# A helical minibinder against a CBS domain-containing protein

The starting design is a 76-residue minibinder that lays its first and third helices against a CBS domain-containing protein from Thermofilaceae.

Target: MNVKSLTSREPIVVEIGTPLRVAAQIMVKEKIGFLPIVSPSDHRRVLGVISERDFVRAFAQHRGLDDLNVEDVGTMEGLVKIREDEEVSKAAQLMLEHNVRHLIVVDKNDKLVGVVSLRDIVKIEEILEHRSKS

Starting design: SLEELEEELDEALEEAYEILEEEAESPEEAEELYERIRNASYAYLYATGYDNPRAIVVFGVLKNAYPEEAEELLEQ

A model of the two together, with the target as the first chain:
């Protein structure tokens, strides 16, 4: 099974410069714990990522959520990406190796096509397991 | 199932606690911040049946930092 089959097309993203408080509202409203940080001039150009762990860190450091933008707490270097034509097992391996629960999915031109999560992988494997047992 | 959501939330909260231990000014503060986030997160889970527990932790942070804004999210 390729990563493409689990990838939501048109992922929800935030632009660099988005206030951290706004990103929190988006995560809660959309029921997601991970956002690509993208260029304002090209939303398929990923500059970084931000997850729920970054919000906990900012809160613990007593940094006001209004005073920070997503790039101030997100991961802006060493992004873990996967090509859409890779196997889901490779996505799981990368998540384990890098201690991340989401990956940026890119096309052959390194442009954002989606996001894949550990939750997505687990849910699909559970569905396939139940079908094989029935 | 609610049990599976609770387990996933506990995993996310354990991860949050590790961060709080590293970043808070003292162990006592880490525990205080943890309890505040945990209580808000569980209250939200039980009130809404929200099905992405890692995003609930973000609500927990938001509730503690911006209570009015978090309440608006509950009304949706």
């Amino acid at each position: 099974m390729n990563v493409k089959s689990l990838t939501s097309r048109e992922p929800i993203v935030v632009e660099i410069g988005t206030p951290l408080r706004v990103a929190a509202q988006i995560m809660v409203k959309e029921k997601i714990g991970f956002l690509p940080i993208v260029s304002p001039s090209d939303h398929r150009r990923v500059l970084g990522v931000i997850s729920e762990r970054d919000f906990v860190r900012a809160f613990a450091q007593h940094r006001g959520l209004d005073d920070l933008n997503v790039e101030d707490v997100g991961t802006m270097e060493g992004l873990v990406k996967i090509r859409e034509d890779e196997e889901v097992s490779k996505a799981a391996q990368l998540m384990l190796e890098h201690n991340v629960r989401h990956l940026i999915v890119v096309d052959k031109n390194d442009k954002l096509v989606g996001v894949v999560s550990l939750r997505d992988i687990v849910k699909i494997e559970e569905i396939l397991e139940h079908r094989s047992k029935s | 199932s609610l049990e599976e959501l609770e387990e996933e939330l506990d995993e996310a909260l354990e991860e949050a606690y590790e961060i709080l231990e590293e970043e808070a000014e003292s162990p006592e503060e880490a525990e205080e911040l943890y309890e505040r986030i945990r209580n808000a997160s569980y209250a939200y889970l039980y009130a809404t049946g929200y099905d992405n527990p890692r995003a609930i932790v973000v609500f927990g942070v938001l509730k503690n930092a911006y209570p009015e804004e978090a309440e608006e999210l509950l009304e949706q």

Binder helix 1 runs along target Arg53, Val56 and Arg57, while helix 3 covers a hydrophobic patch around target Val28. Helix 2 touches target Phe59, and the loops flanking helix 3 reach target Lys31 and Arg21. All structures and binding effects here come from computation rather than measurement.

## The polar edge around target Lys31 and Glu52

Y50D appears to improve predicted binding. In the loop before helix 3, tyrosine contacts target Val28 and Lys31, whereas aspartate retains only Lys31. Its negative charge may suit that lysine. The mutation is carried forward.

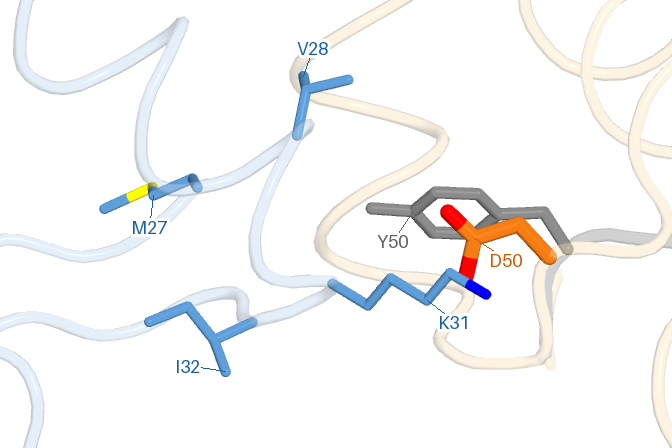
Y50D near target Val28 and Lys31, with the old side chain gray, the new one orange and target residues blue. Throughout, dashed lines are the polar contacts of just the one model drawn; the text follows the consensus of the predictions, so the two can differ.

The predicted effect of E15F/R54I/E69Q is roughly neutral, and the variant is not kept. Helices 1, 3 and 4 surrender salt bridges to target Arg53, Arg101, Glu52 and Arg21. Removing binder Arg54 from beside the target's arginines may compensate, as may a new bridge from binder Asp50 to target Lys31.

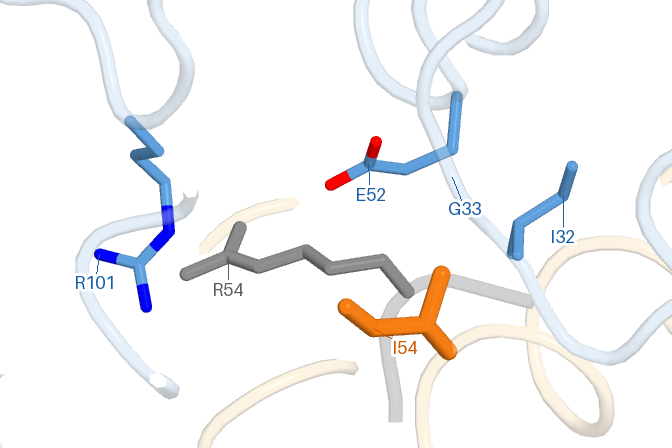
R54I near target Glu52 and Arg101.

The E15T/Y44S/P53R/A55R variant is predicted to bind far less strongly than the best design so far. Binder Arg55 gains a salt bridge to target Glu52, but Thr15 loses its bridges, and the loop before helix 3 loses hydrogen bonds to target Lys31 and Arg119. The added arginines may disturb that loop.

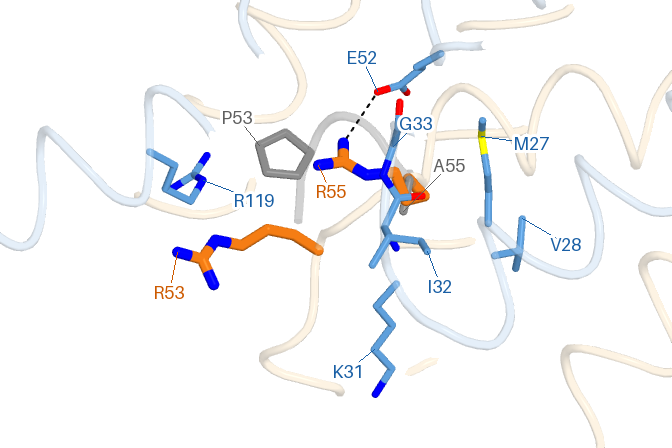
A55R/P53R near target Lys31, Glu52 and Arg119.

## The face around target Val56 and Phe59

E23L/I37R/Y66M appears to impair predicted binding severely. Beforehand, binder Glu23 pairs with target Arg57, Ile37 rests against target Phe59, and loop residue Tyr66 hydrogen-bonds to target Asp66. The variant cannot be placed reliably, so a charge intruding beside Phe59 is only a possible explanation.

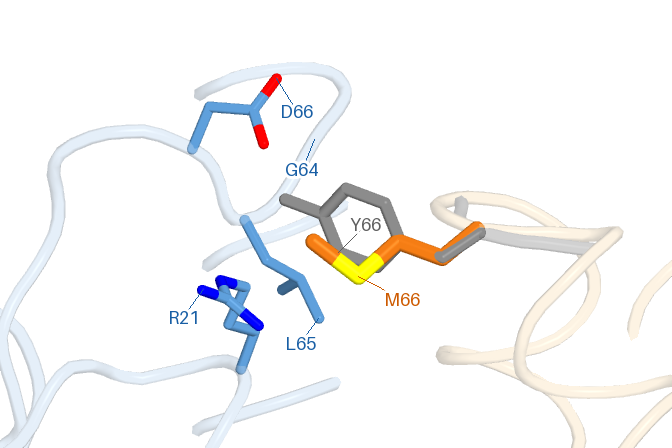
Y66M near target Arg21, Leu65 and Asp66.

The computed effect of E8R/A16T/L33I/V58I is detrimental. The last three positions keep their packing partners, but binder Arg8 on helix 1 now faces target Arg119, replacing a salt bridge with like charges. That repulsion plausibly contributes.

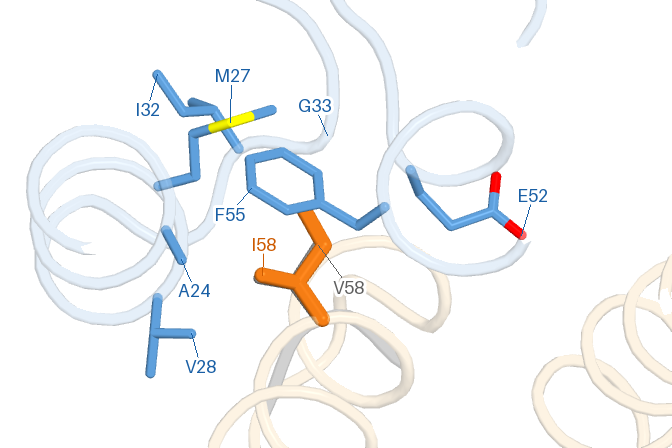
V58I among target Ala24, Met27, Val28 and Phe55.

The E15D/A16Y/I19D variant is expected to bind far more weakly than the best design so far. On helix 1, Tyr16 reaches target Glu52, while Asp19 takes over position 15's salt bridge to target Arg53 but leaves Val56. The new polar contacts may not repay the lost isoleucine packing.

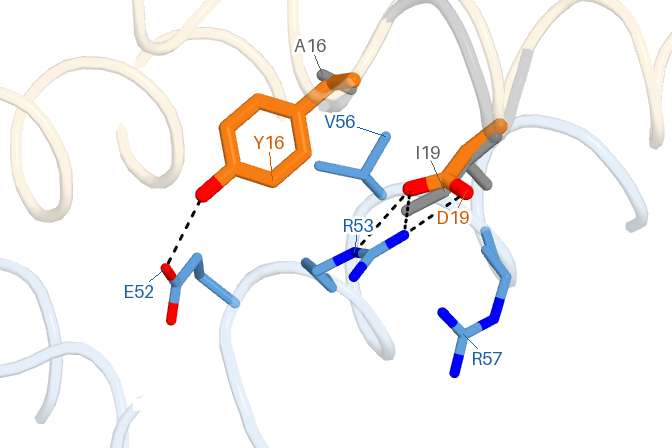
I19D/A16Y near target Glu52, Arg53, Val56 and Arg57.

L20F appears to leave predicted binding unchanged and is not kept. This helix 1 position already touches target Val56 and Ala60, and the ring adds Phe59. Losing the bridge between binder Glu15 and target Arg53 may offset that gain.

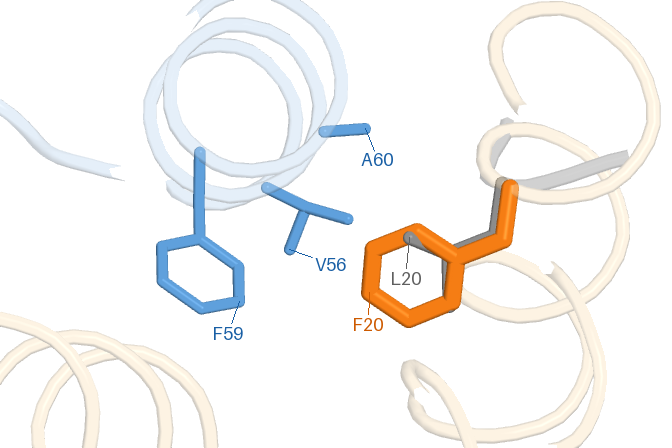
L20F beside target Val56, Phe59 and Ala60.

## Helix 3 and its neighbors

The modelled effect of L33Q/R54E/A65F is favorable, and all three mutations are carried forward. Gln33 on helix 2 hydrogen-bonds to the backbone of target Ala60, and Phe65 on helix 3 extends to target Arg63 and Leu65. Binder Glu54 trades a salt bridge with target Glu52 for a hydrogen bond to His102. Nearby target arginines may make an acid suitable despite Glu52.

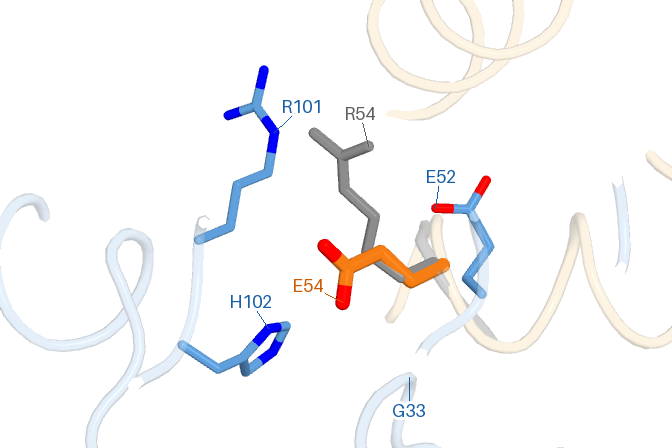
R54E near target Glu52, Arg101 and His102.

The E54Y/A55E/G60M/E69V variant is predicted to bind much less strongly than the best design so far. It adds bulk along helix 3 and removes the acids that engage target His102 and Arg21. No dependable bound structure emerges, leaving the cause unresolved.

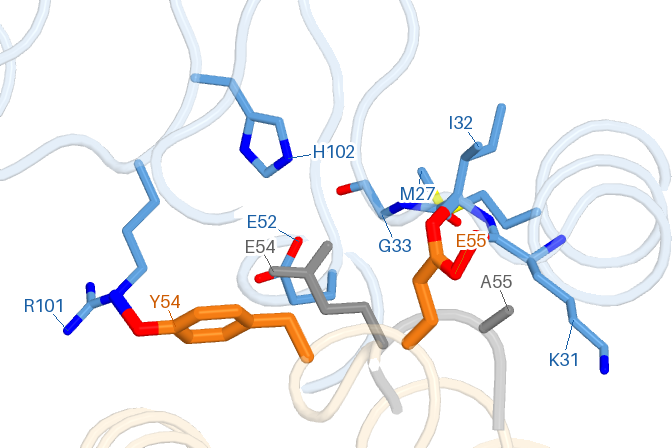
A55E/E54Y near target Lys31, Glu52 and His102.

I19L/D51A/V58T appears to weaken predicted binding greatly. Binder Leu19 loses target Arg57, while Ala51 preserves the backbone hydrogen bond to target Arg119. Binder Thr58 keeps most of valine's contacts but brings a hydroxyl against target Ala24, Met27 and Val28, where burial is probably costly.

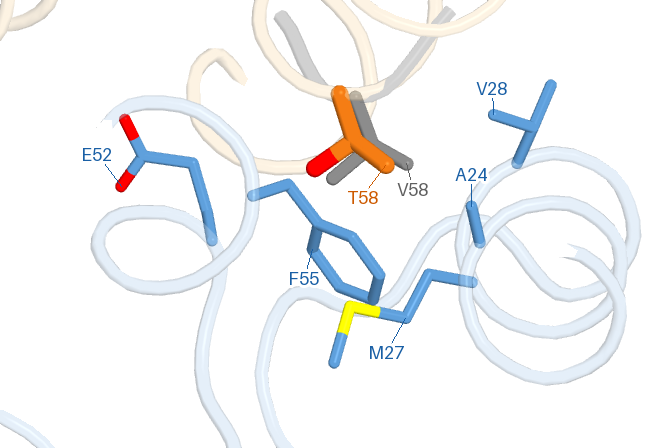
V58T among target Ala24, Met27, Val28 and Phe55.

The computed effect of I19Q/R36F/P53F/A55E is strongly detrimental. Both phenylalanines only graze the target. Binder Gln19 gains a hydrogen bond but loses target Arg57, and Glu55 shifts from target Ile32 to Val28. Polar groups on these packing surfaces may be the difficulty.

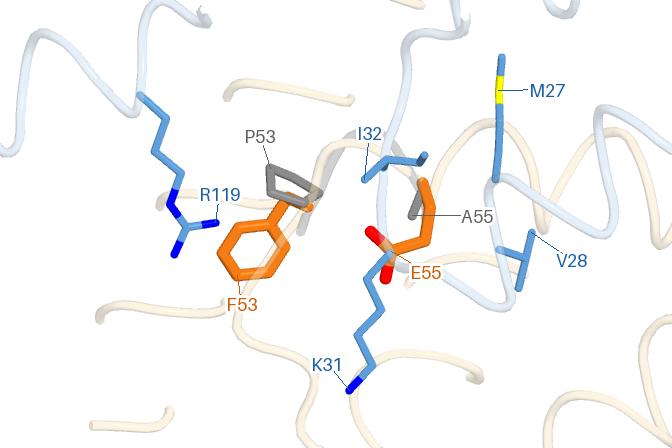
A55E/P53F near target Val28, Lys31 and Arg119.

## Helix 1 and the loops

The E15F/A16L/E23A/F65L variant is predicted to bind about as strongly as the best design so far and is set aside. Binder Phe15 lies against target Arg53 and Val56, perhaps compensating for lost salt bridges and the lost contacts of binder Ile19. Binder Leu16 and Leu65 retain target Val56 and Phe59, respectively.

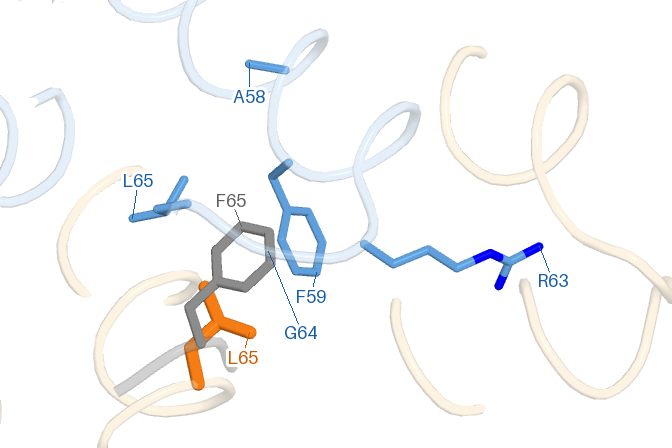
F65L near target Phe59, Gly64 and Leu65.

A12Y/E15F/I37F/N52Q appears to impair modelled binding greatly. Binder Tyr12 reaches target Arg101, but Phe15 makes no lasting contact and Phe37 moves from target Phe59 to Val56. In the loop, Gln52 loses the hydrogen bond to the backbone of target Lys31, possibly because its amide sits differently.

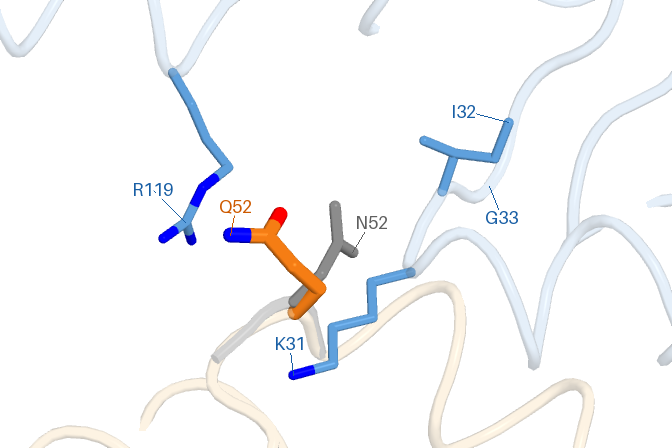
N52Q near target Lys31 and Arg119.

The predicted effect of E23Y/L62M/F65A/Y66F is favorable, and the set is carried forward. Binder Tyr23 lies along target Arg57 and Gln61, while Met62 settles against target Ala24 and Gln25, which leucine only brushes. Binder Phe66 gives up hydrogen bonds to target Asp66 but reaches Leu20, and the restored Ala65 still touches target Phe59 and Leu65. Better nonpolar packing may explain the joint gain.

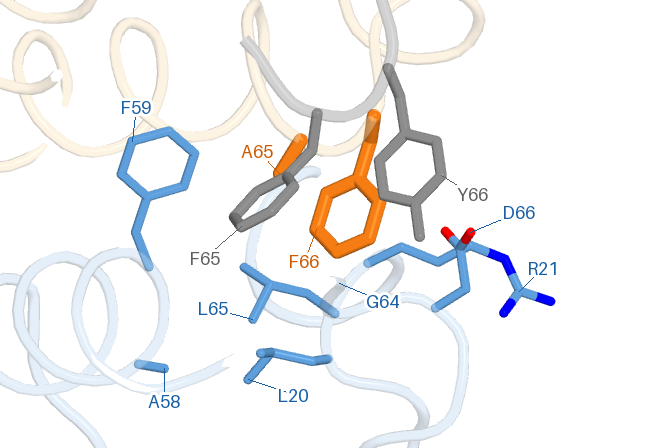
Y66F/F65A near target Leu20, Arg21, Phe59 and Leu65.

The N52W/E54T/F66Q variant is expected to bind far less strongly than the best design so far. Binder Trp52 preserves the hydrogen bond to target Lys31. However, Thr54 loses target Arg101 and His102, and Gln66 loses target Leu20 and Arg21, suggesting a weaker hold at both ends of helix 3.

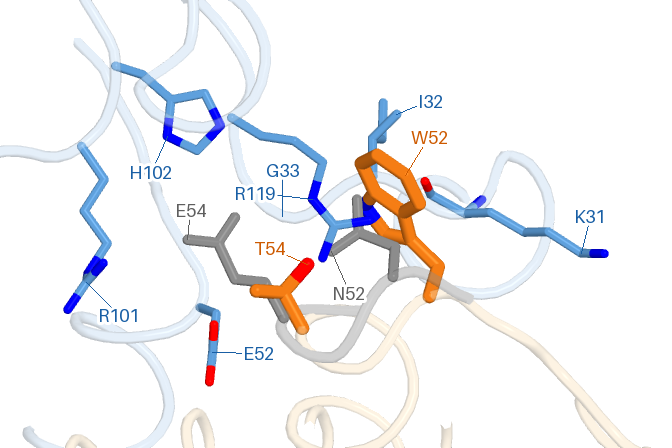
N52W/E54T near target Lys31, Arg101 and His102.

## Helix 4 and the interface rim

L5K/R36M/E69D appears to have little effect on predicted binding and is not kept. Binder positions 5 and 36 make little or no contact either way. On helix 4, Asp69 loses target Gln25 but still pairs with Arg21, so the shorter acid seems adequate.

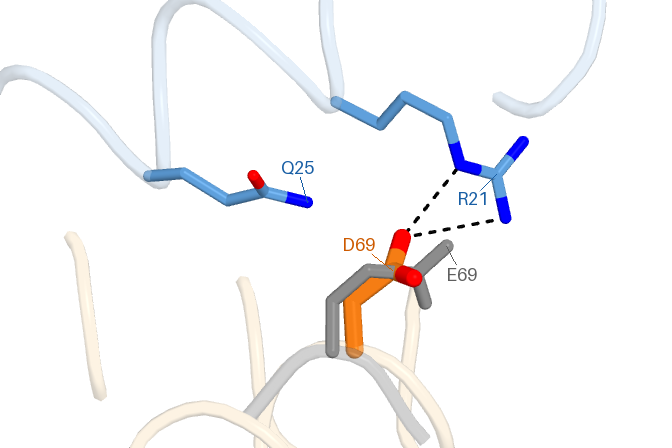
E69D near target Arg21 and Gln25.

The computed effect of L73K is neutral, and leucine stays. Lysine abandons the packing against target Val28 and Lys29, suggesting that this helix 4 contact contributes little.

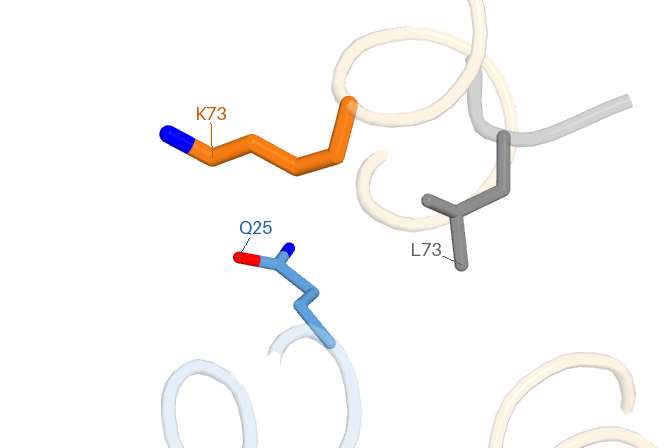
L73K near target Gln25, with the old binder laid onto the new pose.

The Y23D/N52E/E54Y variant is predicted to bind far more weakly than the best design so far. It replaces the ring against target Arg57, the amide bonded to Lys31 and the acid paired with Arg101. Its placement is too uncertain to show which change matters.

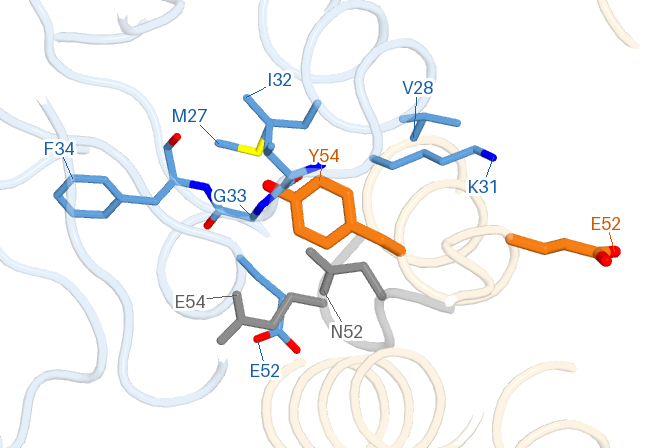
E54Y/N52E near target Lys31 and Glu52, with the variant laid onto the earlier design's pose.

## The whole interface

The best design overall carries E23Y/L33Q/Y50D/R54E/L62M/Y66F. It has a confidently modelled interface and is predicted to bind far better than the starting design.

Final design: SLEELEEELDEALEEAYEILEEYAESPEEAEEQYERIRNASYAYLYATGDDNPEAIVVFGVMKNAFPEEAEELLEQ

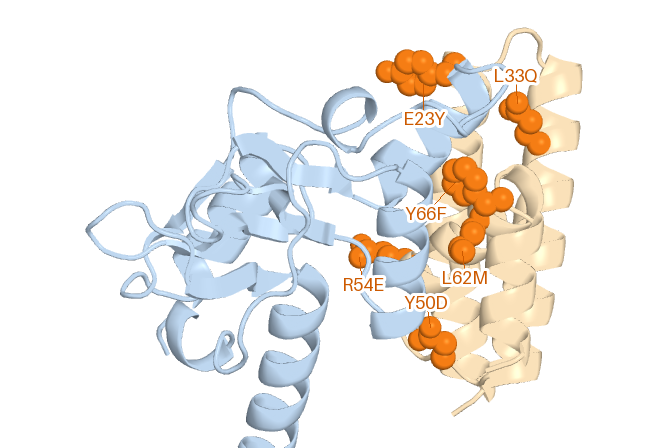
The final complex, with the target pale blue, the binder pale orange and side chains that differ from the start as orange spheres.

The predictions favor a nonpolar center: binder Val58 and Met62 on the patch around target Ala24, Ile19 and Leu20 over target Val56, Ile37 against target Phe59, and Phe66 beside target Leu20. Around it, they favor binder Tyr23 along target Arg57, Asp50 and a hydrogen-bonding Asn52 beside target Lys31, and acids at binder positions 8, 54 and 69 facing target arginines. Among the gains, only Y50D is isolated. The others belong to groups of mutations.

Binder positions 20 and 73 tolerate some change, and position 15 accepts phenylalanine in some combinations. With the same caution about grouped mutations, the predictions disfavor polar side chains at binder positions 19, 37 and 58, large charged replacements for Ala55, and positive charge facing target Arg119.